# Antibody Fv designs against a Bacillota cyclophilin-like domain

Target, a cyclophilin-like domain-containing protein from Bacillota (possibly one domain of it): MPAAEQLVRVTDSQGTTLTLHLNGSPAAKDLCAQLPLDIAVENYSTNEKIFYPPKKLNTADTPMAKPKVGMVAYYAPWDDVVLFYAPLNGGELYELGYVEEDAGQIEKLSGTLHIEQVHP

Starting Fv: VH: EVQLEESGPELVKPGASVKISCKASGYTLDDFLTNWLRQKPGQGLEWIGWVWLGVSNYNEKFKDKATLTADTSSSIVYMHLSSLTSDDNAVYFCTRAALFQSFDYWGEGTLLTVSS VL: DILMTQTPLSLPVSLGDQASISCRSSQSLLFQNGINPLEWYLQKPGQSPTLLIYKASDRYSGVPDRFSGSGSGTDFTLKISRVEAEDLGVYYCFQDRNGPLTFGAGTKLEVK

This is the structural model for those sequences.
Amino acid sequence: MPAAEQLVRVTDSQGTTLTLHLNGSPAAKDLCAQLPLDIAVENYSTNEKIFYPPKKLNTADTPMAKPKVGMVAYYAPWDDVVLFYAPLNGGELYELGYVEEDAGQIEKLSGTLHIEQVHP
Amino acid sequence: EVQLEESGPELVKPGASVKISCKASGYTLDDFLTNWLRQKPGQGLEWIGWVWLGVSNYNEKFKDKATLTADTSSSIVYMHLSSLTSDDNAVYFCTRAALFQSFDYWGEGTLLTVSS
Amino acid sequence: DILMTQTPLSLPVSLGDQASISCRSSQSLLFQNGINPLEWYLQKPGQSPTLLIYKASDRYSGVPDRFSGSGSGTDFTLKISRVEAEDLGVYYCFQDRNGPLTFGAGTKLEVK
């Protein structure tokens, strides 16, 4: 069997914790290869939390989907990883996975994140 | 050709409700947020909220006044305004926004007049 | 809420003049990637607004290059190098950095 999904824990400086379920795509693997990270998160508009991985993600053979609440995505023009806490308009994004927690937990995320791979 | 066509002017009595429509053509509603703005006579622009794929987000100021819905099969977005007073006299615009893009196409505006 | 403050509120010009409009935000609009989600709109009399500038300095398709936007963080400027009659109307700055999304009060560009 191919390798399973990767689990990533995100913790902000206020103790908000998210578990990301990342897919096996090249972009998701490139993100995981950069972990652990301590990196700022920013809010965008009315629906997103974003952060900028130090190295661009390889989007080849990476699935695309329309945004939905709880999606983890990569927006290549900005080189950012997006966590949606409310839906966003637009076309399809490179899908990296989903957030286990609900939109309210995503929306609380602020400050500096510690992002690390979770090994089962 | 991208176009947003709003319903025509509305003249209503205080306390009534109104439903304003915005028909999109030349693109798929699924790909864009449809936003609504208000412009009172001689004043600037205020953001009311947006609707996308059955989900809506509101400026808190309008949360009890406006309800936004979309019918993606007909490509029409609706704004329902309730409990109208003369304070609601304005032109109401629909406009679209793409992901990480601006309001690039606008409806012509719907004049709402609430007569006492 | 991010307050957008435009100055001046009224800007009388002669056609052919240079015009400059300021917009200040109560909070920085700057993303870590260097992008400012600051936009400029023109509303001509009796018309819907039209997009002129996005990302603080990028002209929208079909906008003449006599329009230029600049600035970052909290201070932004729209310049018109030679005002034409078709440029008259009200200019609004707009931010979509954070909700609620907000506009400046507008700057009316009018003939002296």

The site centred on the target's strand and loop from Glu42 to Thr46, neighbouring Tyr52, Tyr75 and Trp78, and the loop from Ala86 to Gly90, with Lys66 to Val69 alongside. At the start, VL lay against the Glu42 stretch and Trp78, while VH reached Thr46, Lys66, Tyr75, Trp78 and the Pro87 loop. Numbering is sequential along each chain. Antibody residues carry a VH or VL label, and unlabelled residues are the target's.

All structures were computed, and each change in binding reflects how a structure prediction model rated that variant's interface, with nothing measured. Each design was built on, and compared with, the best one so far, called the incumbent.

## CDR-L1, CDR-H3 and the Tyr44 patch

The first design, VH N57V with VL F31L, was predicted to be advantageous and became the incumbent. In CDR-L1, VL Phe31 had rested against Tyr44, Ile50 and Trp78. The leucine kept both aromatic partners and exchanged Ile50 for Glu42, while VL Pro37 came into contact with Tyr44. A smaller hydrophobic side chain may have let the loop settle closer. VH position 57, in CDR-H2, only grazed Thr46 before and after, but neither swap was tested alone, so the credit cannot be assigned.

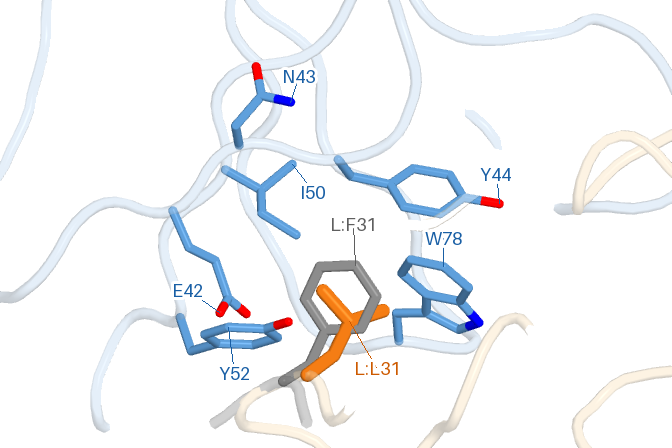
VL F31L beside Glu42, Tyr44, Ile50 and Trp78, with the old side chain in gray, the new one in orange and target residues in blue. Throughout, dashed lines are the polar contacts of just the one model drawn; only those that persist from model to model count as bonds in the text.

VH L99Y was predicted to be tolerated, leaving the incumbent in place. In CDR-H3, VH Leu99 had lain against Gly90, whereas the tyrosine merely brushed Tyr75 and Asn89. That so different a side chain changed so little suggests that the leucine's contact had contributed little.

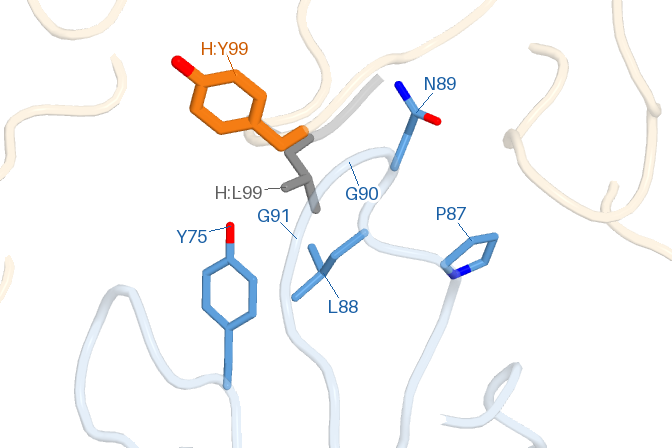
VH L99Y near Tyr75, Asn89 and Gly90.

The combination of VH D30N and VL P37K/L101Y was predicted to be damaging. VH position 30, in CDR-H1, had no lasting contact in either form, and VL Lys37 met Tyr44 as the proline had. In CDR-L3, VL Tyr101 kept the leucine's contact with Thr46 and added a hydrogen bond to Ser45, while VH Val57 closed on Thr46. However, hydrogen bonds from VH Trp50 to Thr46 and from VL Asp96 to Tyr44 disappeared, and those losses may have outweighed the gains.

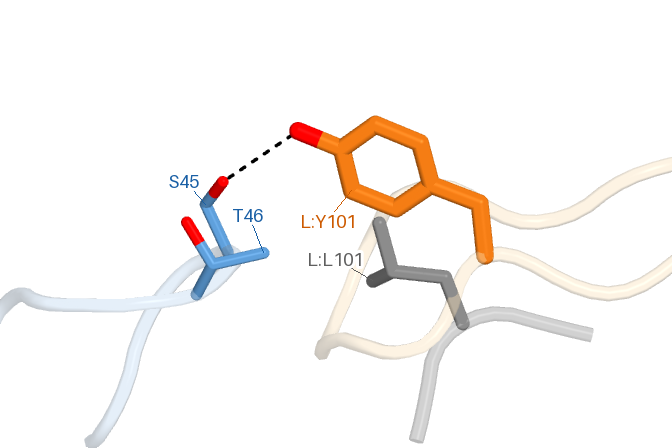
VL L101Y next to Ser45 and Thr46.

Pairing VH L99Q with VL L31V was predicted to be severely damaging. VH Gln99 traded the Gly90 contact for a hydrogen bond to Tyr75. VL Val31 reached only Tyr44, giving up Glu42 and Trp78, and although VL Asn33 now touched Trp78, VL Asp96 lost its hydrogen bond to Tyr44. Valine was plausibly too short to span this patch, though the glutamine may have shared the blame.

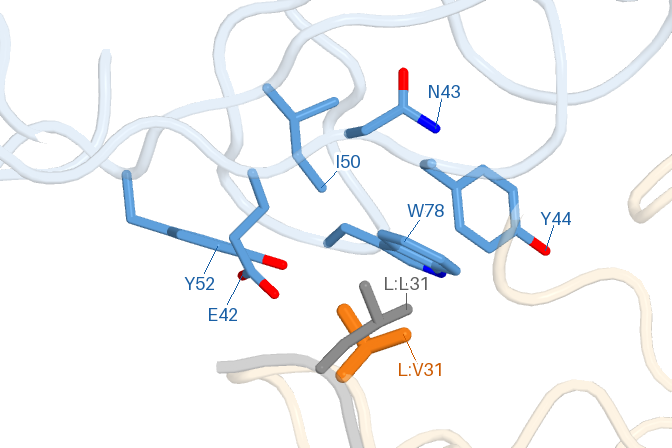
VL L31V among Glu42, Tyr44 and Trp78.

## CDR-L3 and the Glu42 to Thr46 stretch

VL G99Q/L101Y was predicted to be highly damaging, and no reliable binding arrangement emerged. In the incumbent, VL Gly99 had formed a main-chain hydrogen bond with Ser45, and VL Leu101 had sat against Thr46. Because VL Tyr101 had appeared earlier in a design that still docked, suspicion falls on the glutamine or on the pairing. Added bulk at both positions may have crowded the Ser45 loop.

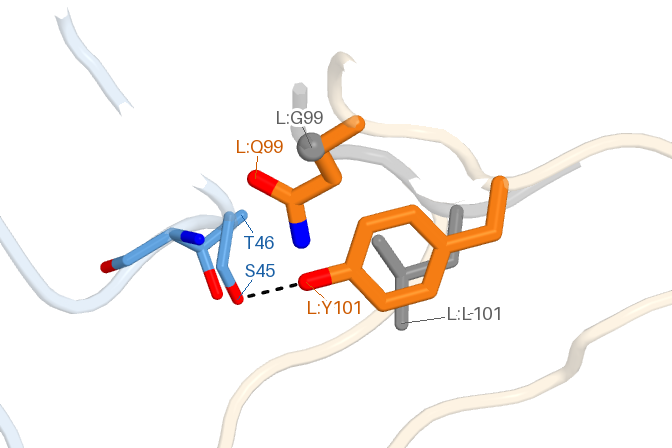
VL G99Q/L101Y with Ser45 and Thr46.

For VH D31Y/L99D with VL R97Q, the prediction was damaging. In CDR-H1, VH Asp31 had formed a salt bridge with Lys66, and the tyrosine leaned on Pro67 instead. VL Gln97 retained the main-chain bond to Ser45 but lost the arginine's salt bridge to Glu42 and its hydrogen bond to the Asn43 backbone. VH Asp99 only skimmed Tyr75 and Asn89 to Gly91, where the leucine had rested on Gly90. Lost charge pairing is a likely explanation, although no swap was isolated.

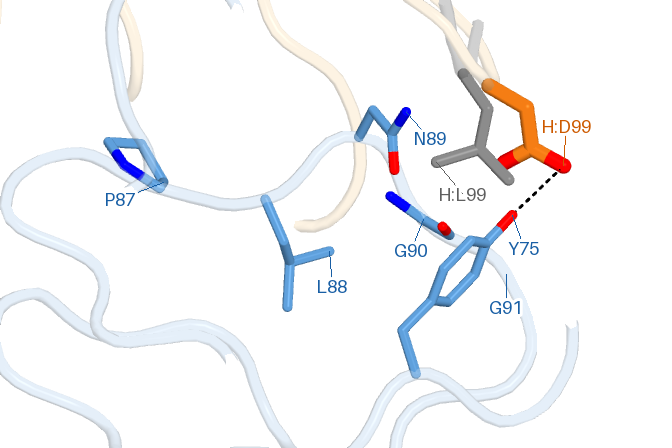
VH L99D near Tyr75 and the loop from Pro87 to Gly91.

The design carrying VL Q32W/D96W was predicted to be very damaging and could not be placed on the target with any certainty. VL Gln32, in CDR-L1, had lain against Glu42 and Tyr52, with a backbone hydrogen bond to Glu42. VL Asp96, in CDR-L3, had both touched and hydrogen-bonded to Tyr44. Bulky indoles may not have fitted these close polar contacts, but there was no dependable structure to confirm it.

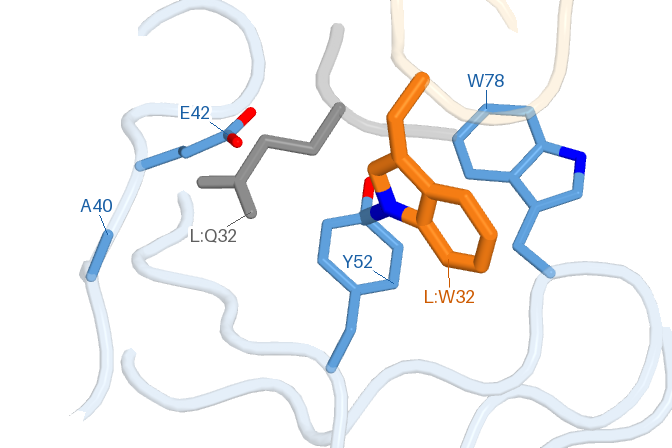
VL Q32W beside Ala40, Glu42, Tyr52 and Trp78.

## The Val69 and Pro87 surface and the Trp78 flank

VH V55Y/A98S/L99K was predicted to be advantageous, and all three swaps passed into the new incumbent. In CDR-H2, VH Val55 had scarcely reached Val69 and Tyr85. The tyrosine lay against Val69 and Pro87, and VH Trp50 also made contact with Pro87. VH position 98 had no persistent partner as alanine or serine, and VH Lys99 only grazed Tyr75 and Gly90, where leucine had rested on the glycine. An aromatic ring covering a nonpolar surface is the most visible explanation, though the CDR-H3 swaps may have helped.

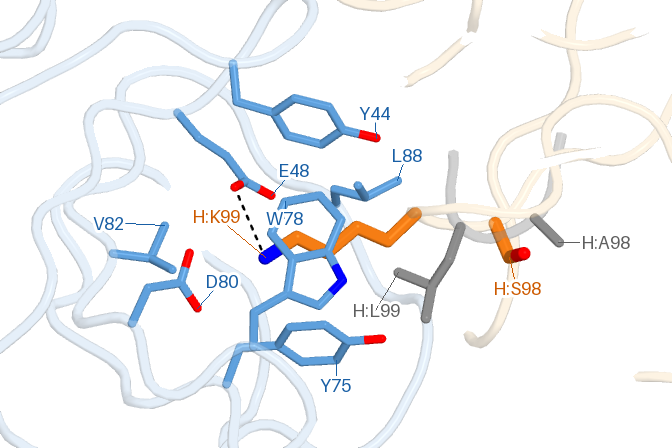
VH A98S/L99K with Tyr44, Glu48, Tyr75, Trp78, Asp80 and Leu88.

On its own, VL L31N was predicted to be severely damaging, leaving no trustworthy model of the complex. VL Leu31 had touched Glu42, Tyr44 and Trp78. Asparagine is similar in size but polar, and an amide is costly to bury without hydrogen-bonding partners. Together with the phenylalanine and valine designs, this suggests that the position needed both hydrophobicity and sufficient reach.

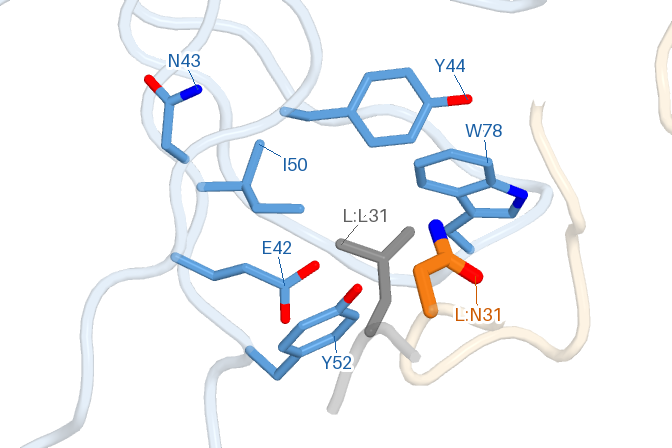
VL L31N facing Glu42, Tyr44 and Trp78.

Combining VH Y55W with VL P37I/G99R was predicted to be damaging. VH Trp55 covered Val69 and Pro87 as the tyrosine had, and VL Ile37 added Trp78 to the proline's Tyr44 contact. VL Arg99 kept the main-chain bond to Ser45, lay against Thr46, hydrogen-bonded to its backbone and formed a salt bridge with Glu107. Yet VL Asp96 lost both its hydrogen bond and its packing with Tyr44. As in earlier designs, new contacts apparently did not make up for disturbing that pair.

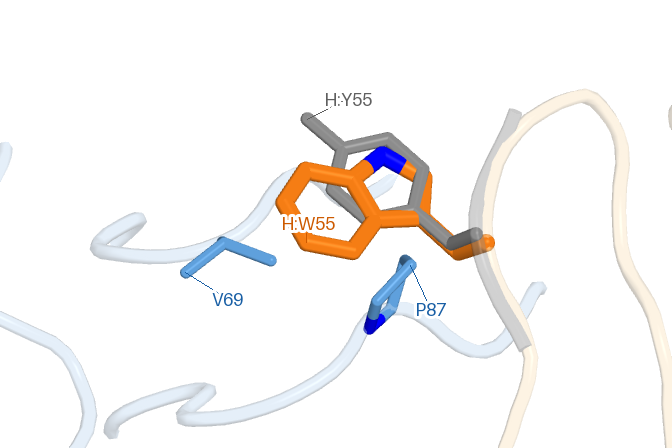
VH Y55W over Val69 and Pro87.

The single swap VH Y55F was predicted to be tolerated, and the incumbent kept its tyrosine. Phenylalanine made the same contacts with Val69 and Pro87, and VH Asp31 gained a backbone hydrogen bond to Asn89. The hydroxyl therefore seemed dispensable, as expected if the ring's role was to cover nonpolar atoms.

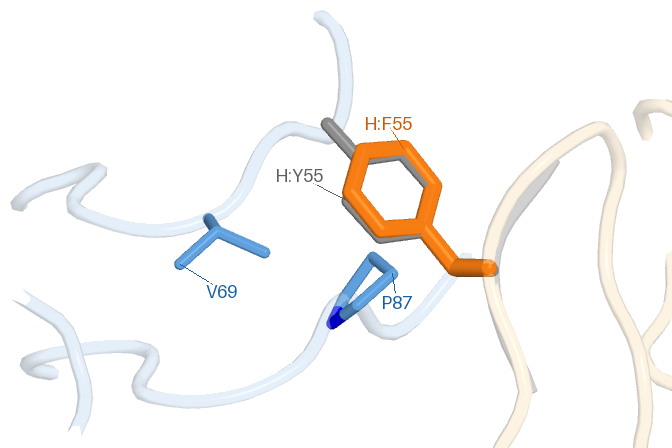
VH Y55F against Val69 and Pro87.

VH Y55D/K99L, in turn, was predicted to be damaging. VH Asp55 still touched Pro87 but no longer reached Val69. The restored VH Leu99 nestled against Tyr75 and Leu88, a fuller contact than the lysine's light touch on Tyr75 and Gly90. Putting a short, charged side chain on a nonpolar surface is the likelier cause, although removing the lysine may also have mattered.

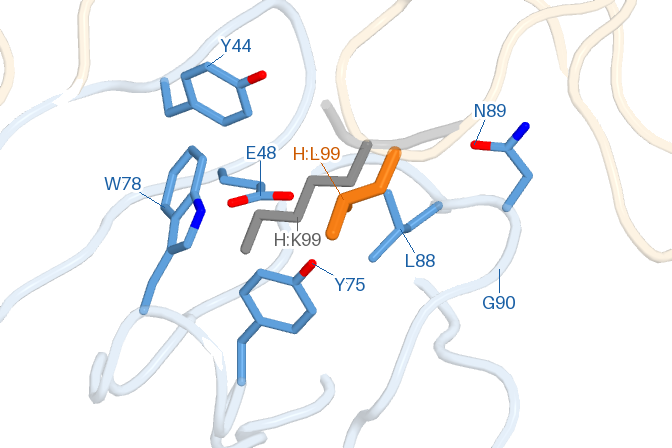
VH K99L near Tyr75, Trp78 and Leu88.

## The Pro87 loop and the Ser45 loop

VH W52Y was predicted to be strongly advantageous and became the incumbent. Both the old and new rings in CDR-H2 rested on Pro87, so the local contact does not explain the gain. Elsewhere, VH Asp31 regained its Lys66 salt bridge and formed a backbone hydrogen bond to Asn89, and VH Gln101 met Leu88, while VL Asp96 lost a main-chain bond to Ser45. The smaller ring may have allowed the neighbouring VH loops to seat better.

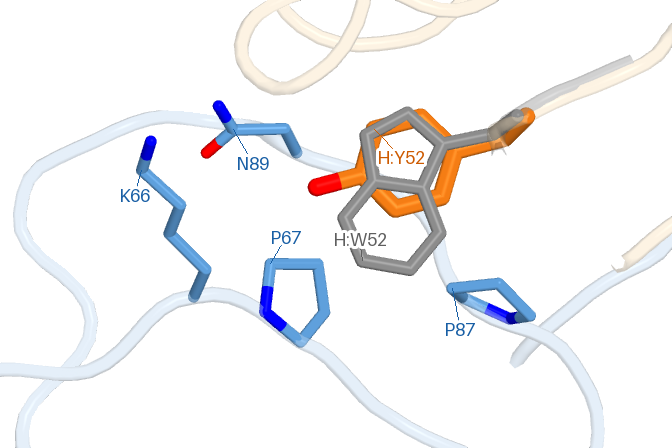
VH W52Y with Lys66, Pro67, Pro87 and Asn89.

VH L33I with VL R97F/G99T was predicted to be heavily damaging. In CDR-H1, VH Ile33 kept the leucine's contact with Leu88, but VH Gln101 lost its own. VL Phe97 preserved only the main-chain bond to Ser45, forfeiting the Glu42 salt bridge and the bond to the Asn43 backbone. VL Thr99 just brushed Ser45 and Thr46, without the glycine's main-chain bond, though VL Asp96 gained a hydrogen bond to Ser45. The thinning of CDR-L3's polar network probably drove the decline.

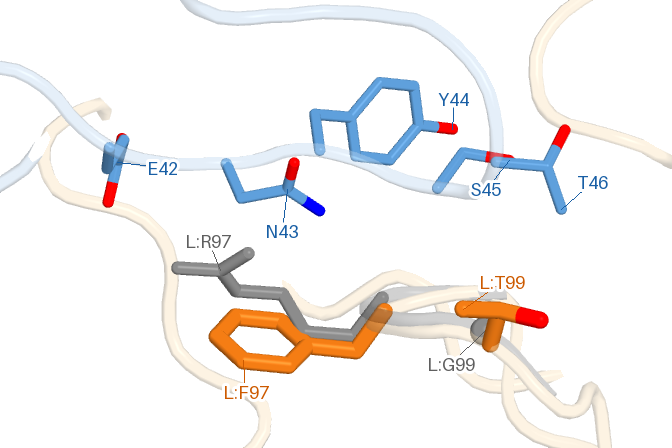
VL R97F/G99T along the stretch from Glu42 to Thr46.

## The whole interface

The best design carried VH W52Y/V55Y/N57V/A98S/L99K and VL F31L. Its interface was modelled with confidence, and it was predicted to bind far better than the starting Fv.

Final Fv: VH: EVQLEESGPELVKPGASVKISCKASGYTLDDFLTNWLRQKPGQGLEWIGWVYLGYSVYNEKFKDKATLTADTSSSIVYMHLSSLTSDDNAVYFCTRASKFQSFDYWGEGTLLTVSS VL: DILMTQTPLSLPVSLGDQASISCRSSQSLLLQNGINPLEWYLQKPGQSPTLLIYKASDRYSGVPDRFSGSGSGTDFTLKISRVEAEDLGVYYCFQDRNGPLTFGAGTKLEVK

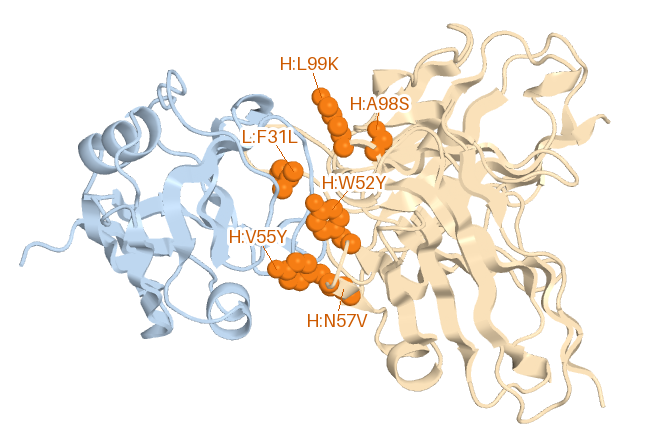
The final complex, with the target in pale blue, the binder in pale orange and side chains that differ from the start as orange spheres.

## What the target wants from a binder

The predictions favored a hydrophobic side chain with leucine's reach at VL position 31, beside Tyr44 and Trp78, and asparagine there was the clearest thing to avoid. Over Val69 and Pro87 they favored aromatics: tyrosine or phenylalanine at VH 55, and tyrosine over tryptophan at VH 52. VH Trp50 on Thr46 and Pro87, and VH Phe100 on Tyr75 and Trp78, also carried the interface but were never varied. VH 99 appeared more permissive.

On the polar side, the predictions favored keeping VL Arg97 opposite Glu42, VL Asp96 bonded to Tyr44, VL Gly99 against Ser45 and VH Asp31 opposite Lys66, though this evidence came from combined swaps. They disfavored designs that removed those charges, added bulk to CDR-L3, or gained new contacts at the expense of the hydrogen bond to Tyr44.